The surface of the target that the binder covers runs from a helix, across the exposed face of several strands, to a loop. It offers leucine and aromatic side chains interspersed with charged groups. The target is the endoribonuclease YbeY from an Omnitrophica bacterium, and the binder is a 72-residue miniprotein that engages it with two helices.

Target sequence, possibly one domain of the protein: MKIEITNRQKIKRVNLKQLRRYLTKTARLLSISGKKISLLLCDNKLITDLNQRYFKKARPTDVIAFNLSDCFDPDYLGEVVVSVEEAVKVSGQLDLPWQEELLLYCVHGVLHLLGYDDRSKIKRAAMEKKQLQIMRVIK

Starting binder sequence: DELKRFLERYQRRKKRALKLYDETLKEYEEARKNGDFKGAKEFQKKLAKLLKIYFILALLAYLIIKDEEEEQ

Co-folded model of the target and the binder:
Amino acid sequence: MKIEITNRQKIKRVNLKQLRRYLTKTARLLSISGKKISLLLCDNKLITDLNQRYFKKARPTDVIAFNLSDCFDPDYLGEVVVSVEEAVKVSGQLDLPWQEELLLYCVHGVLHLLGYDDRSKIKRAAMEKKQLQIMRVIK
Amino acid sequence: DELKRFLERYQRRKKRALKLYDETLKEYEEARKNGDFKGAKEFQKKLAKLLKIYFILALLAYLIIKDEEEEQ
């Protein structure tokens, strides 16, 4: 999978090569190796402003996914925006590696681009199960 | 330099979305003229998606420029 990463944060030094490797493995498991995505790594200020301006919700969020397929480039799935700041915050509260939390946000965003959603209890459970399966294999 | 390449990517995709919108608008108008209401409805859905794509790309570019200016 082609992954175009834009890093707009100074919270952590993210190993972009390793992140690309994990997401390429994710794409293989999901049978989307021929697709393209854009990934924006940001802080809480940027993702909150995006969430407020686009969804009109002034609440914190960890990942936003925009499905941009179908109309522009059939191989381009879209943009995944993730907050490294939120990953550090949540992982610190859970006493987990921040790199693992960040990877989970990216995997979650990719699943959203594929049409998974978490609006219902059943759909959320299915998505979480898929996330865990992927995380166990790619690490 | 990385920011410059990133903004160029958004600008190129934004321009392409607008070009596709203009092309799709012509197809929509032709379908209406010919009485192809089913086809016109599908083109209308595509037009709405292309406007959404354009807006998202413009918003992302705007927020990144704003973020860069505030860091300085």

All structures and binding outcomes here are computed predictions, not measurements.

At the outset, the binder's first helix lies along target T6, E79, Y76 and F72. Its second helix sets I56, L59 and L60 against a patch formed by target L50, Y54, F66 and L68, then ends in acidic residues that pair with target R8 and K45. Each design is made from, and compared with, the best sequence so far, called the baseline.

## Design 1: L20N and K49R

Together, L20N and K49R are predicted to strengthen binding. In the second helix, K49 only grazes target D70, whereas R49 hydrogen bonds to target N67 and to the backbone of N67 and S69. Arginine's branched array of donors suits exposed backbone carbonyls, which plausibly explains the gain, although the edits are not tested separately. In the first helix, N20 rests on target F72 as the leucine does. Both edits enter the baseline.

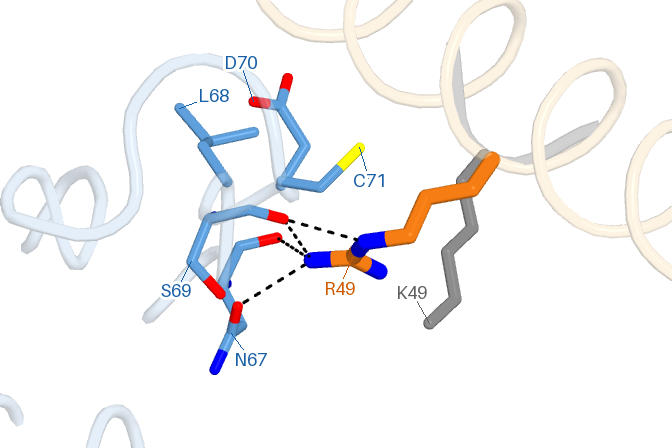
K49R beside target residues N67 to C71, with the old side chain in gray, the new one in orange and the target in blue. The close-ups each come from a single predicted structure, whose polar contacts are dashed; the description keeps to bonds found in a majority of the models.

## Design 2: F6W and E71S

With F6W and E71S, predicted binding is essentially unchanged. The larger ring at binder position 6 extends its contact from target T6 to N7 and R8, while serine at the end of the second helix gives up a salt bridge to R8. The effects may cancel, or both may be small. Neither edit is kept.

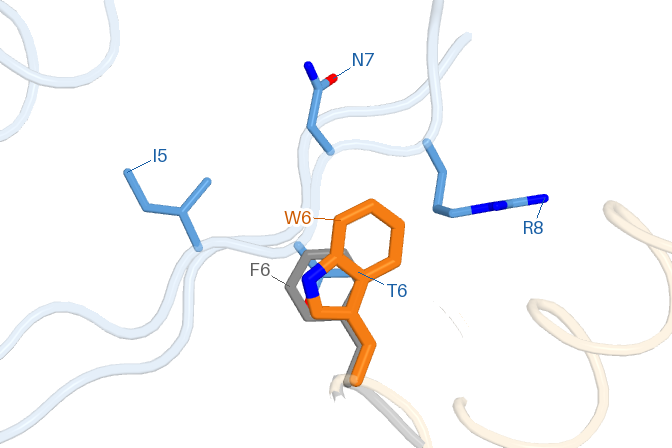
F6W with target I5, T6, N7 and R8.

## Design 3: K46H and L59F

The design carrying K46H and L59F scores far below the baseline. Both positions keep their target partners: C71 for H46, and L50, R53 and Y54 for F59. Nearby, however, binder F55 loses target Y54 and binder L60 loses target E79. A rigid ring at 59 may disturb the seating of the second helix, though K46H could share responsibility. The baseline stands.

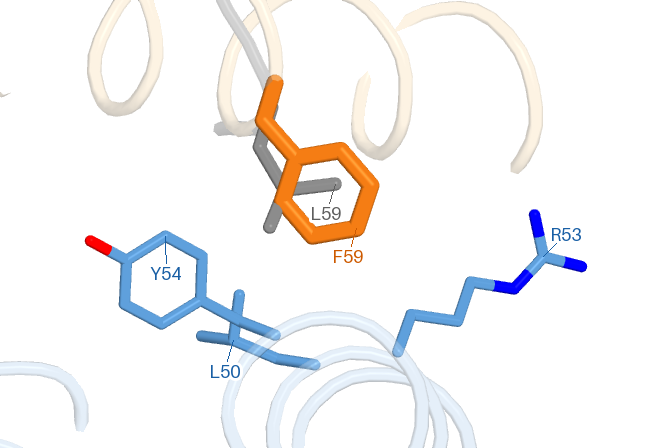
L59F with target L50, R53 and Y54.

## Design 4: L63F and I64V

L63F and I64V are predicted to weaken binding, and are set aside. F63 adds target R53 to the leucine's contacts with D49 and L50, but binder K66 loses its salt bridge to D49. The shorter V64 hardly reaches target R8, on which isoleucine rests. Extra bulk against the target helix, looser packing next to it, or both could account for the loss.

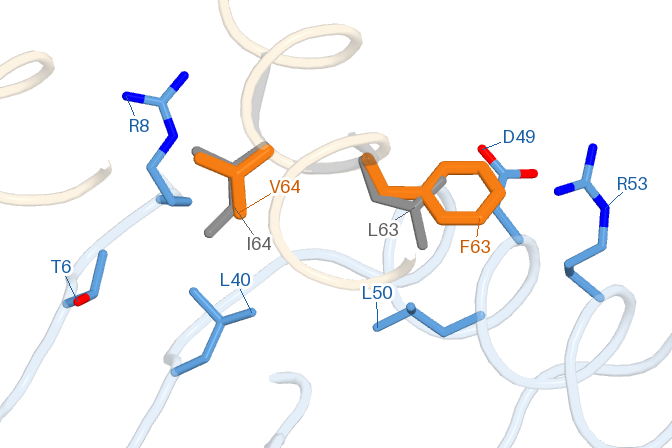
L63F and I64V among target R8, L40, D49, L50 and R53.

## Design 5: N20V and I64Q

After N20V and I64Q, predicted binding is weaker. V20 still lies on target F72, and Q64 touches target L40 as well as R8, so the contacts give no clear explanation. One possibility is the cost of stripping water from an amide that finds no hydrogen bond on the target. The baseline retains N20 and I64.

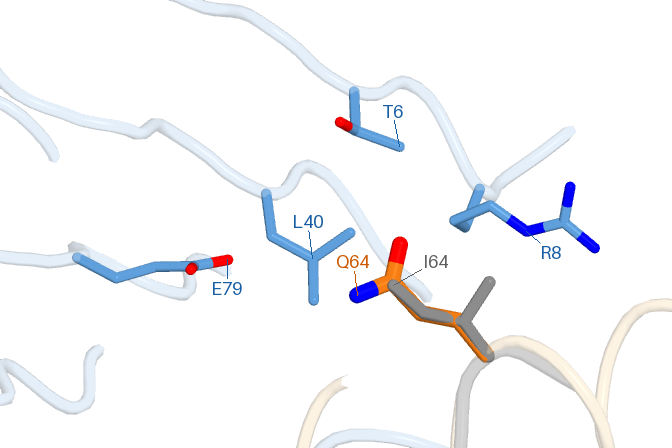
I64Q with target T6, R8, L40 and E79.

## Design 6: Y28F and L63V

The combination of Y28F and L63V scores level with the baseline and is not adopted. Position 28, in the first helix, makes no lasting contact with the target as either residue. V63 keeps target D49 and L50 and adds L46, while binder I64 shifts from target R8 to L40. A smaller aliphatic side chain thus appears sufficient at 63.

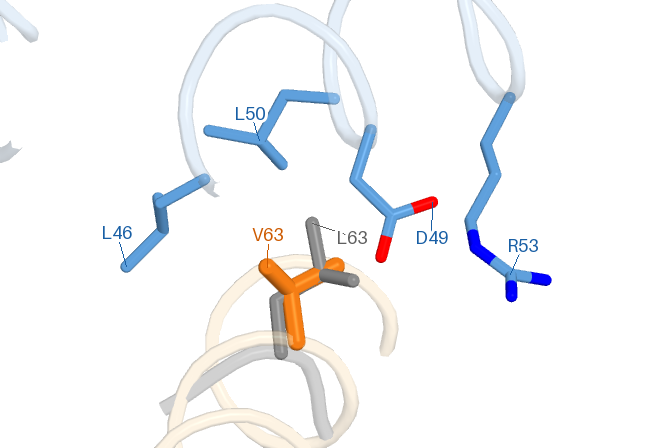
L63V with target L46, D49, L50 and R53.

## Design 7: E23F and E70R

E23F and E70R leave predicted binding about where it was. In the first helix, F23 settles against target F72, which the glutamate only brushes. The charge reversal at 70 trades a salt bridge with target K45 for one with D43, leaving the arginine near the positive K45. With both charges on offer, this edge of the target seems to accept either sign. Neither edit is carried forward.

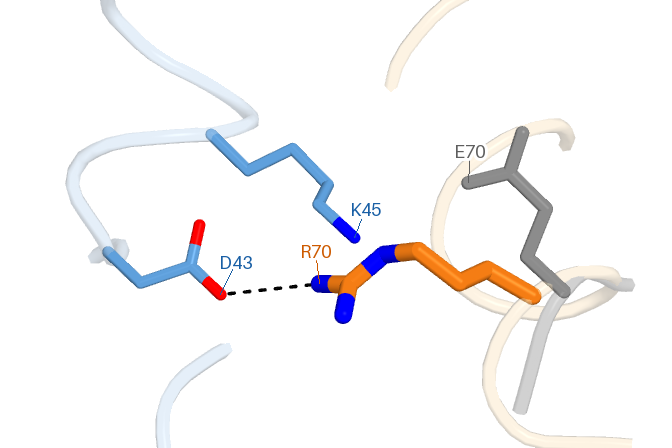
E70R with target D43 and K45.

## Design 8: L59A and D67L

L59A with D67L is predicted to diminish binding sharply. Leucine at 59 spans target L50, R53 and Y54, whereas alanine scarcely reaches the last two. Binder F55 and L60 also lose hold of target Y54 and F66, respectively. L67 keeps the contact with target L46 but cannot replace the aspartate's salt bridge to R8. Hydrophobic packing and a charge pair disappear together, so either could dominate. Both edits are dropped.

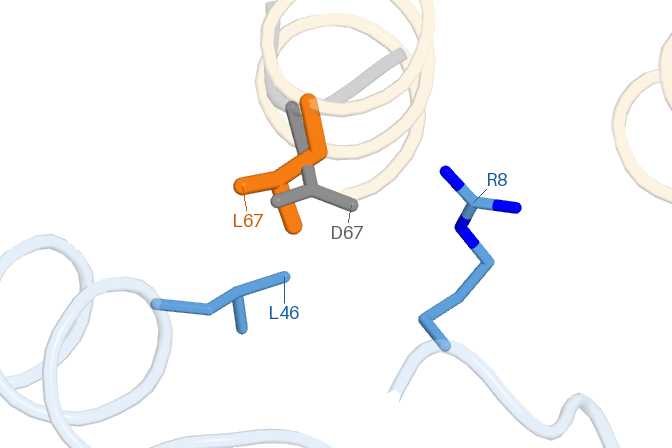
D67L with target R8 and L46.

## Design 9: L60R and I64Y

Predicted binding is far weaker with L60R and I64Y, and the baseline is unchanged. The binder cannot be placed reliably on the target, so its new contacts are unknown. In the baseline, L60 sits against target L50, F66 and E79, and I64 against R8. Arginine would bring a long, charged side chain into a largely nonpolar site, a cost that E79 may not offset, and tyrosine might add crowding.

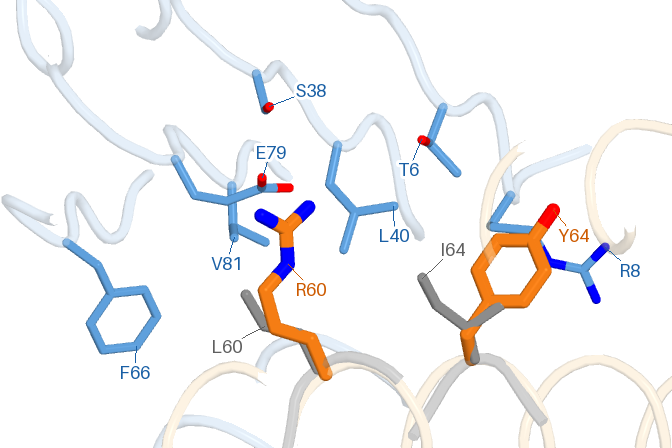
L60R and I64Y laid onto the baseline pose, with target R8, L40, F66, E79 and V81.

## Design 10: Y10H and L63V

Y10H and L63V are predicted to improve binding, and both join the baseline. In the first helix, H10 preserves the hydrogen bond to target E79 without the tyrosine's packing against it. V63 again meets target L46, D49 and L50. Elsewhere, binder E2 gains a hydrogen bond to the backbone of target N7, and binder R9 a salt bridge to target E4. Since design 6 also contains L63V and is neutral, histidine is the likelier contributor, perhaps by letting the first helix settle against the strands.

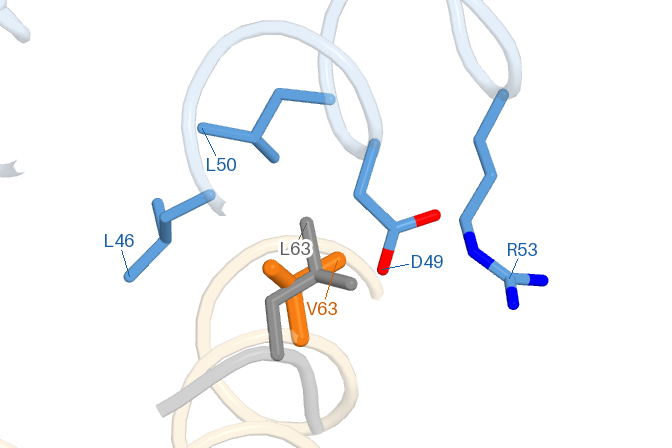
L63V facing target L46, D49, L50 and R53.

## Design 11: Y21F and I64V

Y21F and I64V make no appreciable difference to predicted binding and are not retained. Position 21, in the first helix, has no stable target partner before or after. V64 only skims target R8, L40 and L46, whereas isoleucine in this baseline packs against R8 and L40. This tolerance hints that L63F is the larger liability in design 4, although the backgrounds differ. The salt bridge from binder K66 to target D49 is lost here too, so it appears dispensable.

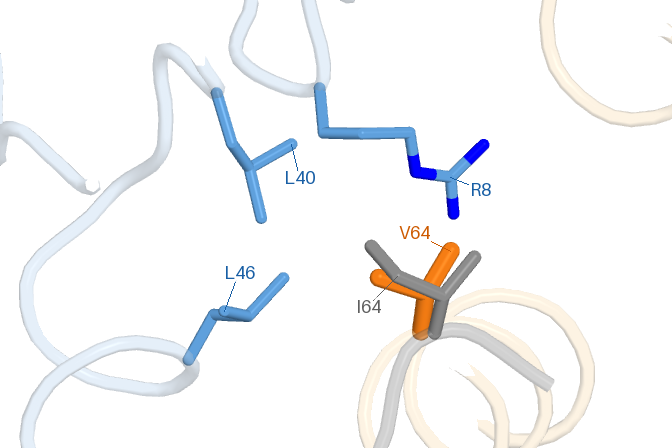
I64V with target R8, L40 and L46.

## Design 12: R13S and L60R

R13S and L60R are predicted to impair binding severely, and are discarded. No dependable bound arrangement emerges, leaving only the old contacts to reason from. Binder R13 pairs with target E4 and leans on Y76, roles for which serine is too short and uncharged. L60R is never tested alone, but its presence here and in design 9 suggests that the site by target L50 and F66 accommodates arginine poorly.

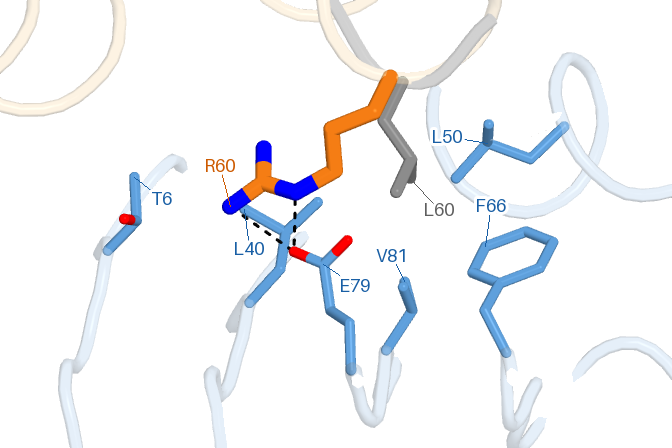
L60R with target L40, L50, F66, E79 and V81.

## Design 13: F6Y and I53V

The pairing of F6Y and I53V is predicted to boost binding. Y6 keeps the ring contact with target T6 and adds packing and a hydrogen bond to E79. A hydroxyl at the ring's tip suits that carboxylate, a partner the tryptophan of design 2 does not engage. In the second helix, V53 holds target L68 but releases D70, while binder L50 and L57 gain contacts with D70 and L68, respectively. The new bond, the repacking or both may be responsible, and both edits pass into the baseline.

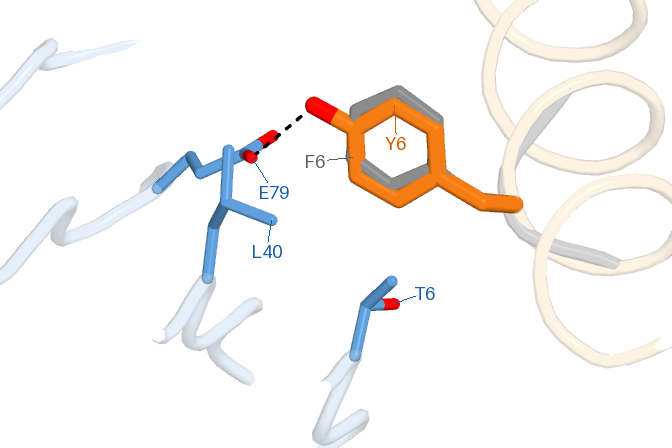
F6Y with target T6, L40 and E79.

## Design 14: D1S and E8D

With D1S and E8D, the design scores about the same as the baseline. Neither the binder's N-terminal residue nor position 8 in its first helix holds a contact with the target, before or after editing, which fits the lack of effect. The baseline keeps D1 and E8.

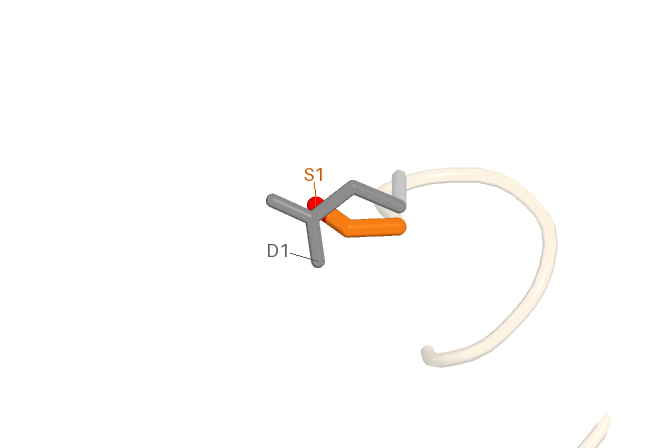
D1S, with no target residue near enough to be drawn.

## Design 15: K46R and L50M

K46R and L50M give weaker predicted binding. Both lie in the binder's second helix, facing the target loop. K46 rests on target C71, whereas R46 makes only a glancing contact with F72. M50 keeps target F72 but loses the leucine's contact with D70, and binder R16 loses its salt bridge to target D73. The longer side chains appear to fit this loop less closely, and neither is kept.

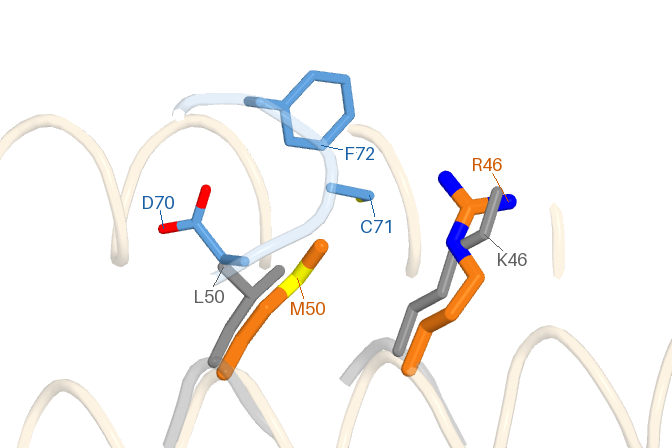
K46R and L50M with target D70, C71 and F72.

## Design 16: Y62Q and V63Q

Predicted binding holds steady with Y62Q and V63Q. Q62 replaces packing against target R53 with a hydrogen bond. Q63 hydrogen bonds to target D49 and R53 and still touches L50, but leaves L46, while binder K66 loses its salt bridge to D49. The new polar bonds may simply balance what is given up. The edits are not adopted.

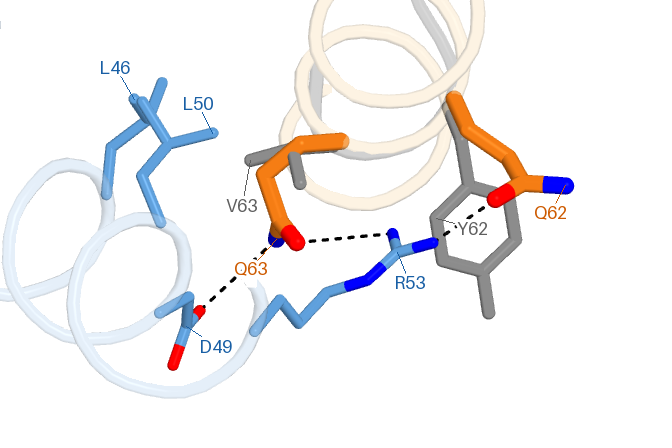
Y62Q and V63Q with target L46, D49, L50 and R53.

## What the target asks of a binder

The best design overall is design 13, which carries F6Y, Y10H, L20N, K49R, I53V and L63V. Its predicted binding is far stronger than that of the starting sequence, and its interface is modelled with confidence.

Final binder sequence: DELKRYLERHQRRKKRALKNYDETLKEYEEARKNGDFKGAKEFQKKLARLLKVYFILALLAYVIIKDEEEEQ

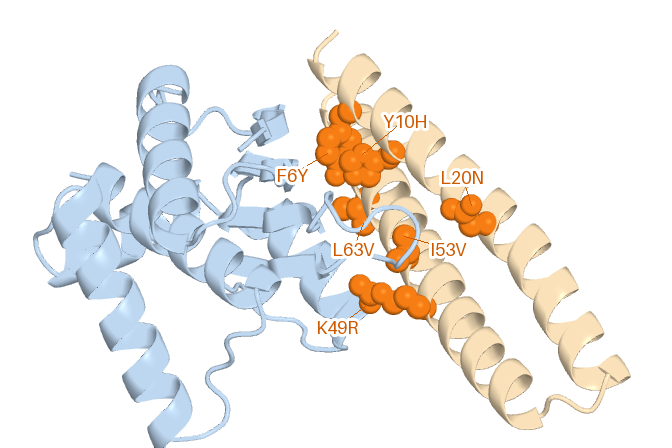
The final complex, with the target in pale blue, the binder in pale orange and side chains that differ from the start as orange spheres.

The predictions favor an aliphatic core on the second helix, with binder I56, L59 and L60 covering target L50, Y54, F66 and L68. Every large predicted loss involves replacing L59 or L60, though always alongside another edit.

Around this core, they favor hydrogen bond donors matched to particular acceptors: binder Y6 and H10 for target E79, and binder R49 for target N67 and the backbone of S69. Each arrives with a companion edit, so its individual value is inferred. Valine serves at binder positions 53 and 63, and 63 also accepts leucine or glutamine. The favored design retains binder K46 and L50 against the target loop, R9 and R13 paired with target E4, and D67 paired with target R8. Positions 70 and 71 appear permissive, as do the tested positions away from the interface.

The predictions argue against phenylalanine or alanine at binder position 59 and arginine at 60, and more tentatively against phenylalanine at 63, glutamine at 64 and longer side chains at 46 and 50. Added contacts at the rim often leave predicted binding unchanged, and the designs that gain all keep the leucine core intact.